# Minibinder designs against a DUF1330 domain-containing protein

The target is a DUF1330 domain-containing protein from Alphaproteobacteria.

Target sequence: MKLKALVTALLMSVVGTASLAEKAKSFVVLDILPLKDGATLEQAYDYFKGVEPIFAKYDFHRSDAALEVLSIPRGPVTTDVVNLWATDNPQAAFDGIFADKDYLENHVPLRDSIFDLQAATIIVTKRGDTITTPTGKVTHP

Starting binder sequence: MELSEIERIIDKADLKNLMIDLYIMFQAFMLMNDSEEERKEGEEKYREAVKALKEIKRERKRKRR

Every structure and binding outcome described here is a computational prediction rather than a measurement.

## Design 1

R8Y/D14N gives a far poorer predicted binder than the starting sequence, which remains the working design. Arg8, in the binder's first helix, forms a salt bridge with target Glu105, whereas tyrosine finds no lasting partner. Binder loop position 14 only grazes target Asp112 with either side chain. The lost charge pair is a plausible cause, though neither mutation is tested alone.

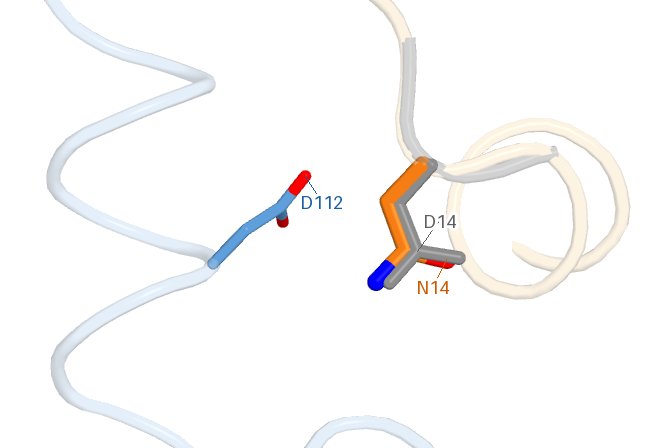
D14N beside target Asp112, with the old side chain gray, the new one orange and target residues blue. Each close-up shows one of several predicted models, with close polar atoms joined by dashes; the description keeps to bonds found in a majority of the models.

## Design 2

With A52L/E59K, predicted binding is essentially unchanged, and neither mutation is kept. Both sit in the binder's third helix, where Ala52 brushes target Leu3, Leu6 and Val7, and Glu59 brushes target Leu3. Their replacements make no consistent contact. The binder also shifts, and its Glu5 stops packing against target Lys101, at no evident net cost.

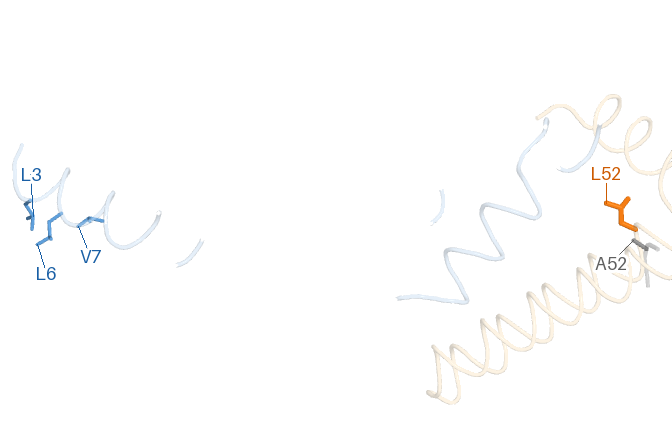
A52L with target Leu3, Leu6 and Val7.

## Design 3

E5Q/I6S/I9Y/K16Y makes predicted binding much weaker and is dropped. In the working design, binder Glu5 pairs with target Lys101, Ile6 rests on target Thr8, Ile9 on target Leu104 and Glu105, and Lys16 on target Gln118. The variant cannot be placed reliably. Removing a charge while reshaping two hydrophobic side chains may unseat the first helix, but the effects cannot be separated.

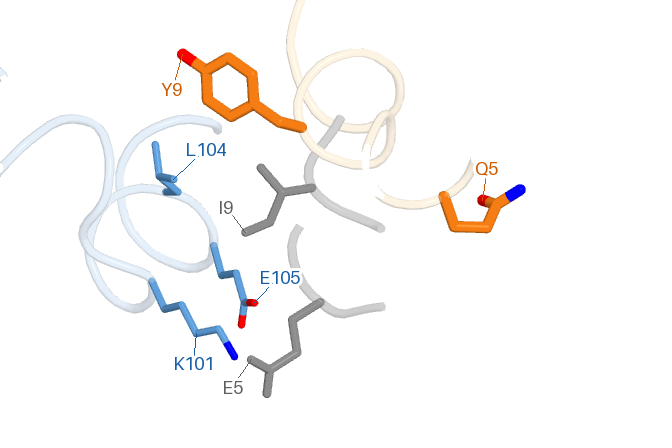
I9Y and E5Q with target Lys101, Leu104 and Glu105.

## Design 4

D11S leaves the modelled interface about as good as before and is not adopted. Asp11, in the binder's first helix, forms a salt bridge with target Lys4; the short, neutral serine has no regular contact. This particular charge pair therefore seems dispensable.

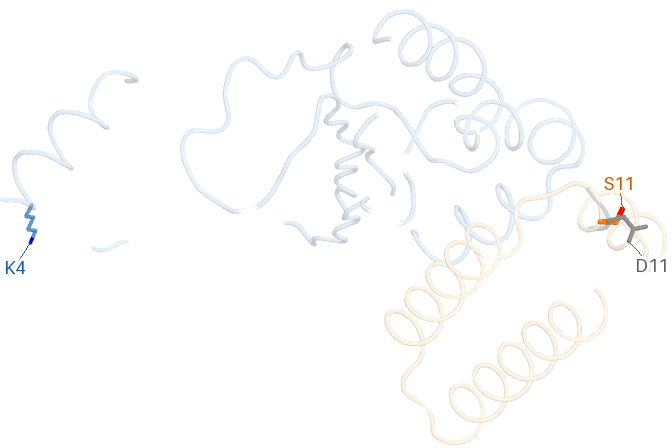
D11S with target Lys4.

## Design 5

A52V makes no real difference to predicted binding, so alanine stays. Binder position 52 trades glancing contacts with target Leu3, Leu6 and Val7 for an equally faint one with target Ala5. As with leucine earlier, extra hydrophobic bulk here finds nothing substantial to pack against.

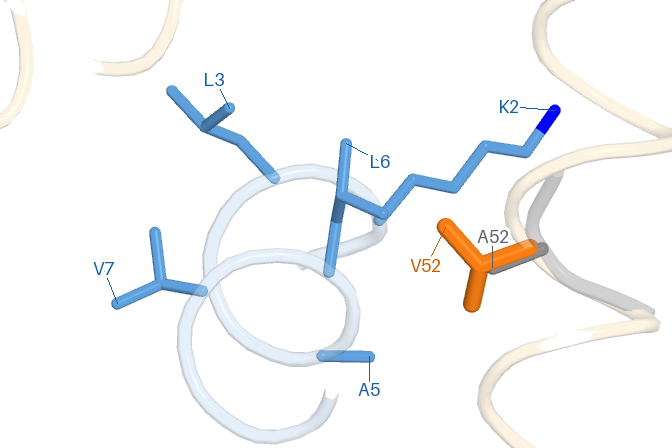
A52V with target Lys2, Leu3, Ala5, Leu6 and Val7.

## Design 6

The modelled interface deteriorates sharply with I20V/A28E, which is discarded. Both positions lie in the binder's second helix: Ile20 packs against target Leu117 and Gln118, and Ala28 against target Gln91 and Phe94. No dependable binding mode emerges for the variant. Valine shortens one hydrophobic contact, while glutamate brings bulk and charge up to an aromatic ring, and either could be responsible.

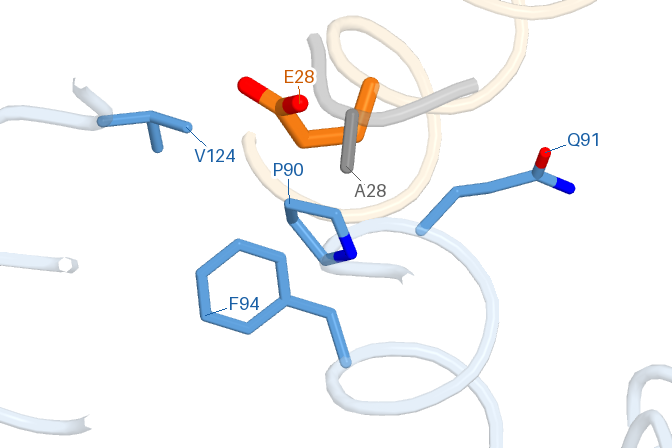
A28E with target Pro90, Gln91, Phe94 and Val124.

## Design 7

D21F/K45H is a much poorer predicted binder, and the working design stands. Asp21, in the binder's second helix, lies against target Phe98 and forms a salt bridge with target Arg111. Lys45, in the third helix, packs against target Leu10. The variant's position on the target is uncertain. Phenylalanine cannot pair with arginine as a carboxylate does, which is a likely, though unisolated, cause.

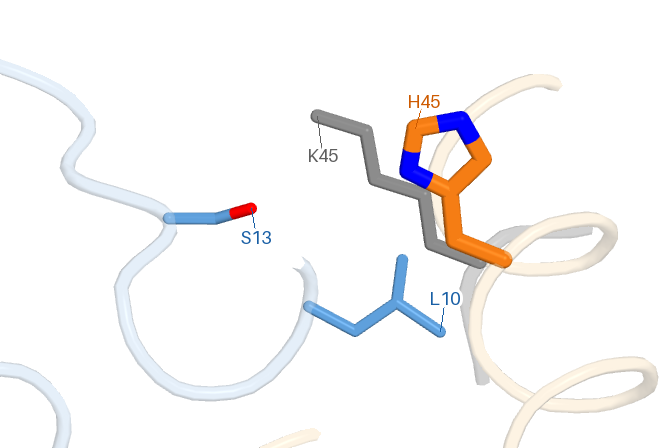
K45H with target Leu10 and Ser13, the variant laid onto the earlier design's pose.

## Design 8

Predicted binding is far weaker for I6Q/K16H/M32L/L53Y, so it is set aside. Before mutation, binder Ile6 contacts target Thr8, Lys16 contacts target Gln118, and Leu53 contacts target Val7. Met32, closing the binder's second helix, nestles against target Phe27, Pro90 and Gln91. With all three helices altered, the prediction settles on no trustworthy arrangement, and no single mutation can be blamed.

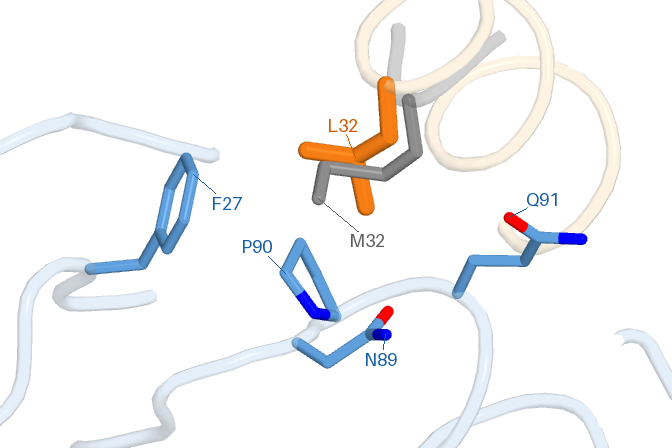
M32L with target Phe27, Asn89, Pro90 and Gln91, the variant laid onto the earlier design's pose.

## Design 9

A13L is a better predicted binder and becomes the working design. Ala13, in the loop between the binder's first two helices, has no persistent target contact. Leucine reaches target Val108 and Pro109, both nonpolar and well suited to its branched hydrocarbon side chain. Covering this patch probably explains the gain, which comes even though binder Ile24 loses its packing against target Ile122.

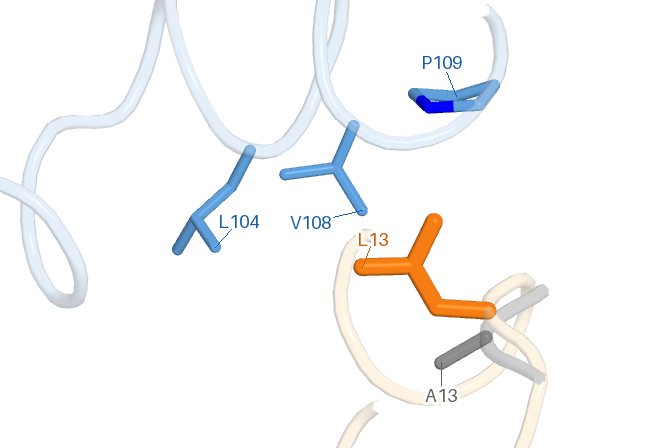
A13L with target Leu104, Val108 and Pro109.

## Design 10

The modelled interface improves with E2S/I6R, and both mutations are carried forward. Binder position 2 has no stable target contact as glutamate or serine. Binder Ile6 by now only skims target Leu104, and arginine only skims target Ala99. Elsewhere, binder Ile24 stops packing against target Phe98. These contacts do not explain the improvement.

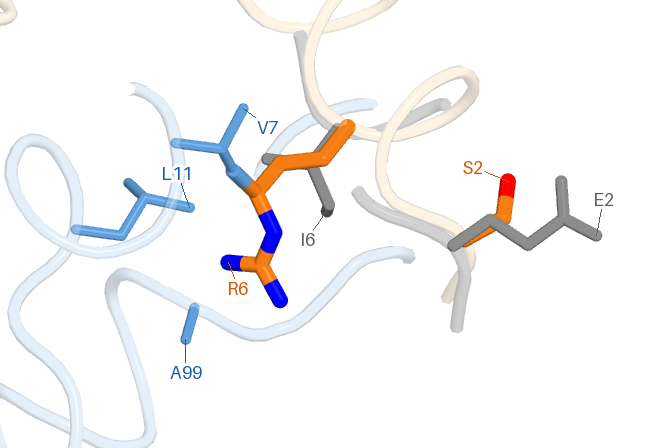
I6R and E2S with target Val7, Leu11 and Ala99, the old binder laid onto the new pose.

## Design 11

R6I/M32L weakens predicted binding and is not retained. Binder position 6 swaps a marginal contact with target Ala99 for one with target Leu11. Binder Leu32 meets the same target residues as methionine: Phe27, Pro90 and Gln91. Binder Ile24 regains target Phe98, while binder Glu5 loses its packing against target Lys101. The decline could reflect the removal of arginine, a poorer fit for the less flexible leucine, or both.

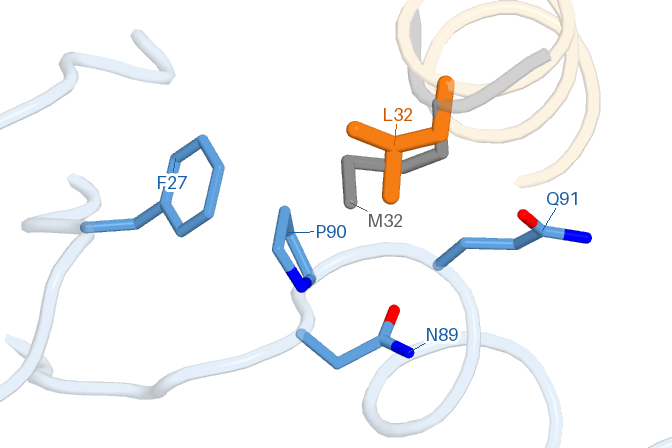
M32L with target Phe27, Asn89, Pro90 and Gln91.

## Design 12

M1A/L3G/D21A/F29Y yields a far poorer predicted binder, and the working design is retained. Binder Met1 packs against target Lys101, Phe29 against target Gln91, and Asp21 joins target Phe98 and Arg111; binder Leu3 no longer has a regular partner. The variant has no well-defined placement. The Arg111 salt bridge is again removed, although glycine could also loosen the first helix.

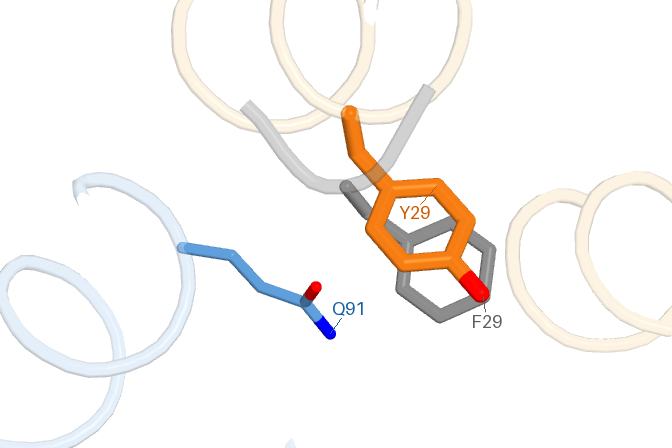
F29Y with target Gln91, the variant laid onto the earlier design's pose.

## Design 13

With N17L/I20W/M25W/L31M, the modelled interface deteriorates greatly, and nothing is kept. All four positions belong to the binder's second helix. Asn17 hydrogen-bonds to target Asp112 and Gln118, Ile20 rests on target Leu117 and Gln118, Met25 on target Phe94 and Phe98, and Leu31 on target Val124. The variant does not dock convincingly. Leucine cannot supply asparagine's hydrogen bonds, and two tryptophans may overcrowd this face.

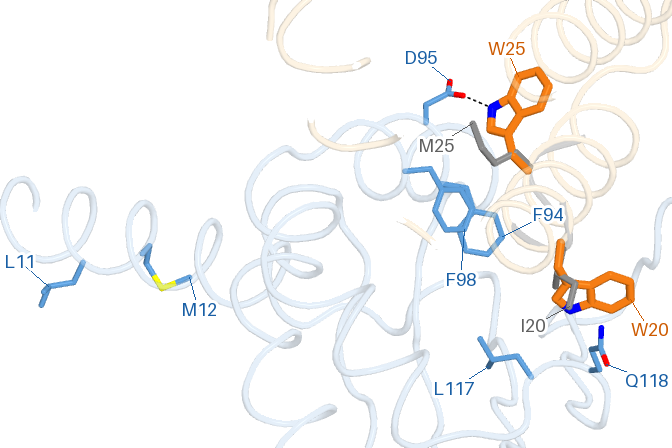
M25W and I20W with target Phe94, Asp95, Phe98, Leu117 and Gln118.

## Design 14

D21Q/A28M/A49L/L53F binds much more weakly in the prediction and is abandoned. Binder Ala49 and Leu53 have no sustained target contact at this stage, whereas binder Asp21 pairs with target Arg111 and Ala28 sits against target Gln91 and Phe94. No reliable complex is obtained. Glutamine removes the charge and methionine enlarges a small contact residue, echoing earlier losses at positions 21 and 28, always alongside other mutations.

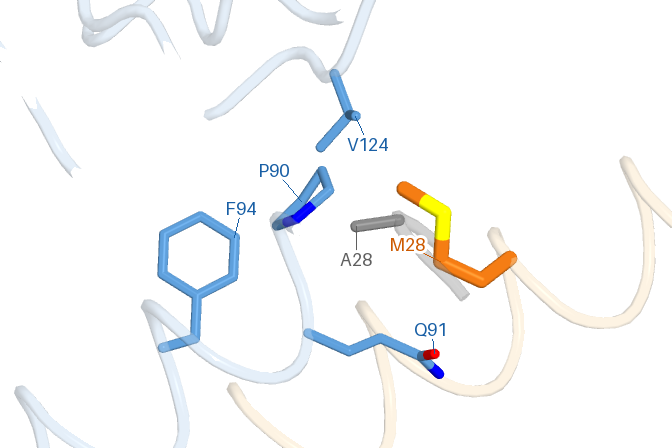
A28M with target Pro90, Gln91, Phe94 and Val124.

## Design 15

Predicted binding falls steeply with I24V/L31Y, leaving the working design in place. Valine at binder position 24 keeps isoleucine's contact with target Phe94 and adds target Ile122. Binder Tyr31, however, loses the packing that leucine makes against target Val124. The binder moves, and its Ala28 parts from target Gln91. A large polar ring may fit poorly beside Val124, though the smaller valine could also contribute.

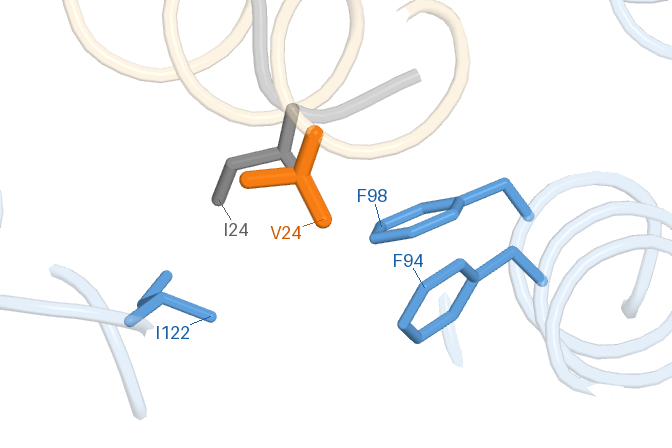
I24V with target Phe94, Phe98 and Ile122.

## Design 16

M25K leaves predicted binding about level and is not adopted on its own. Like methionine, binder Lys25 packs against target Phe94 and Phe98, presumably through its hydrocarbon stem, and it also reaches target Asp95. Binder Ile24 recovers target Phe98, while binder Phe29 loses target Gln91. The gains and losses may simply cancel.

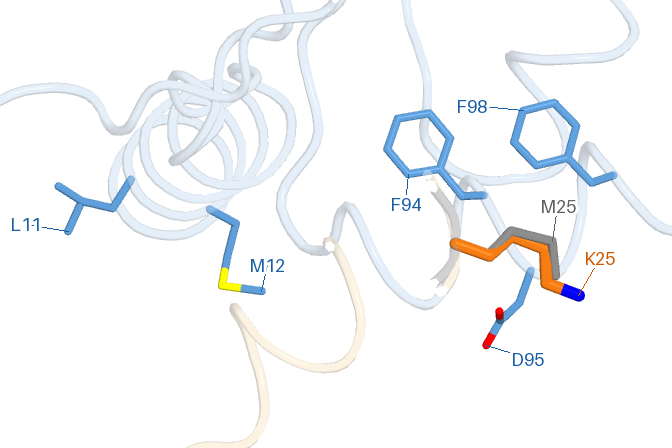
M25K with target Phe94, Asp95 and Phe98.

## Design 17

I20L/M25K/K45R/E55R gives stronger predicted binding and becomes the working design. Binder Leu20 keeps isoleucine's partners, target Leu117 and Gln118. Binder Lys25 again adds target Asp95, and binder Ile24 regains target Phe98. Third-helix positions 45 and 55 make no lasting target contact before or after. Since M25K alone is neutral, the gain seems to need at least one other mutation; a better fit for Leu20 is possible but unproven.

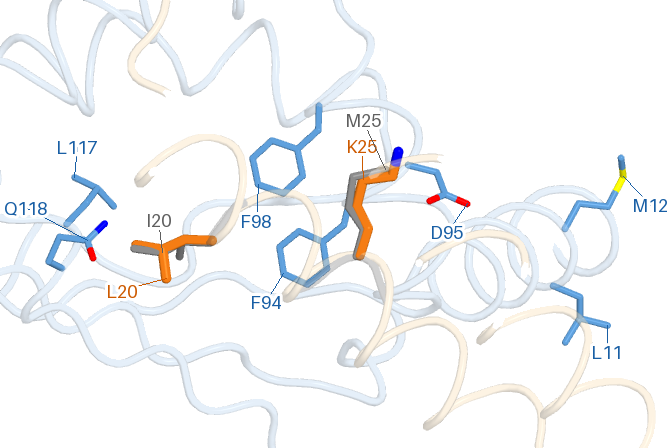
M25K and I20L with target Phe94, Asp95, Phe98, Leu117 and Gln118.

## Design 18

L53I produces no appreciable change in predicted binding and is left out. Neither side chain at this third-helix binder position engages the target consistently, which fits the neutral result. Binder Leu31 loses its packing against target Val124 without an evident penalty, so that contact alone may matter little.

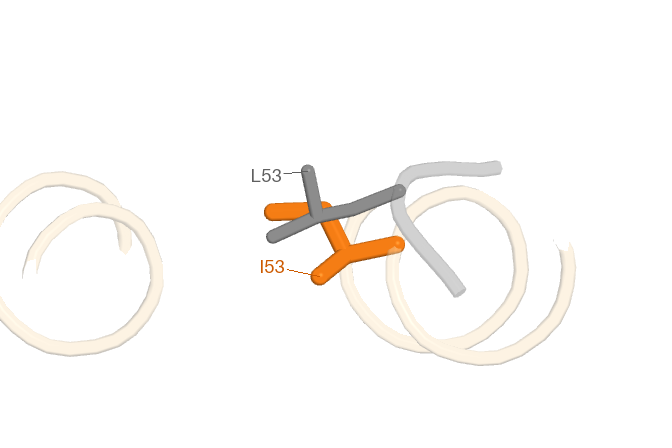
L53I, with no target residue close enough to be drawn.

## The final design and what the target favors

The best overall is design 17, which carries E2S/I6R/A13L/I20L/M25K/K45R/E55R. It is a far better predicted binder than the starting sequence, and its interface is modelled with confidence.

Final binder sequence: MSLSERERIIDKLDLKNLMLDLYIKFQAFMLMNDSEEERKEGEERYREAVKALKRIKRERKRKRR

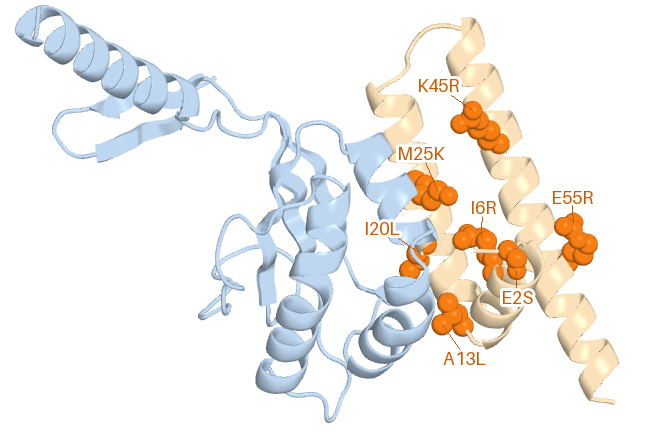
The whole final complex, with the target pale blue, the binder pale orange and side chains that differ from the start as orange spheres.

The predictions favor a binder whose second helix lays moderately sized hydrophobic side chains along the target. Leu20 covers target Leu117 and Gln118, Ile24 meets target Phe94, Phe98 and Ile122, and Met32 meets target Phe27, Pro90 and Gln91. A small Ala28 fits beside target Gln91 and Phe94, flanked by binder Phe29 and Leu31. Binder position 25 accepts a long, flexible methionine or lysine. Leucine at binder loop position 13, against target Val108 and Pro109, is the only mutation that improves predicted binding by itself.

Polar partners complete the modelled interface. Binder Asp21 pairs with target Arg111, Asn17 hydrogen-bonds to target Asp112 and Gln118, and Asn33 to target Gln91. In the binder's first helix, Glu5 pairs with target Lys101, and Ile9 packs against target Lys101, Leu104 and Glu105.

The predictions argue against removing the charge at binder position 21, enlarging Ala28, or crowding the second helix with large aromatics, although each warning comes from combined mutations. They show little reward for refining contacts with the target's N-terminal stretch, which is absent from the final interface.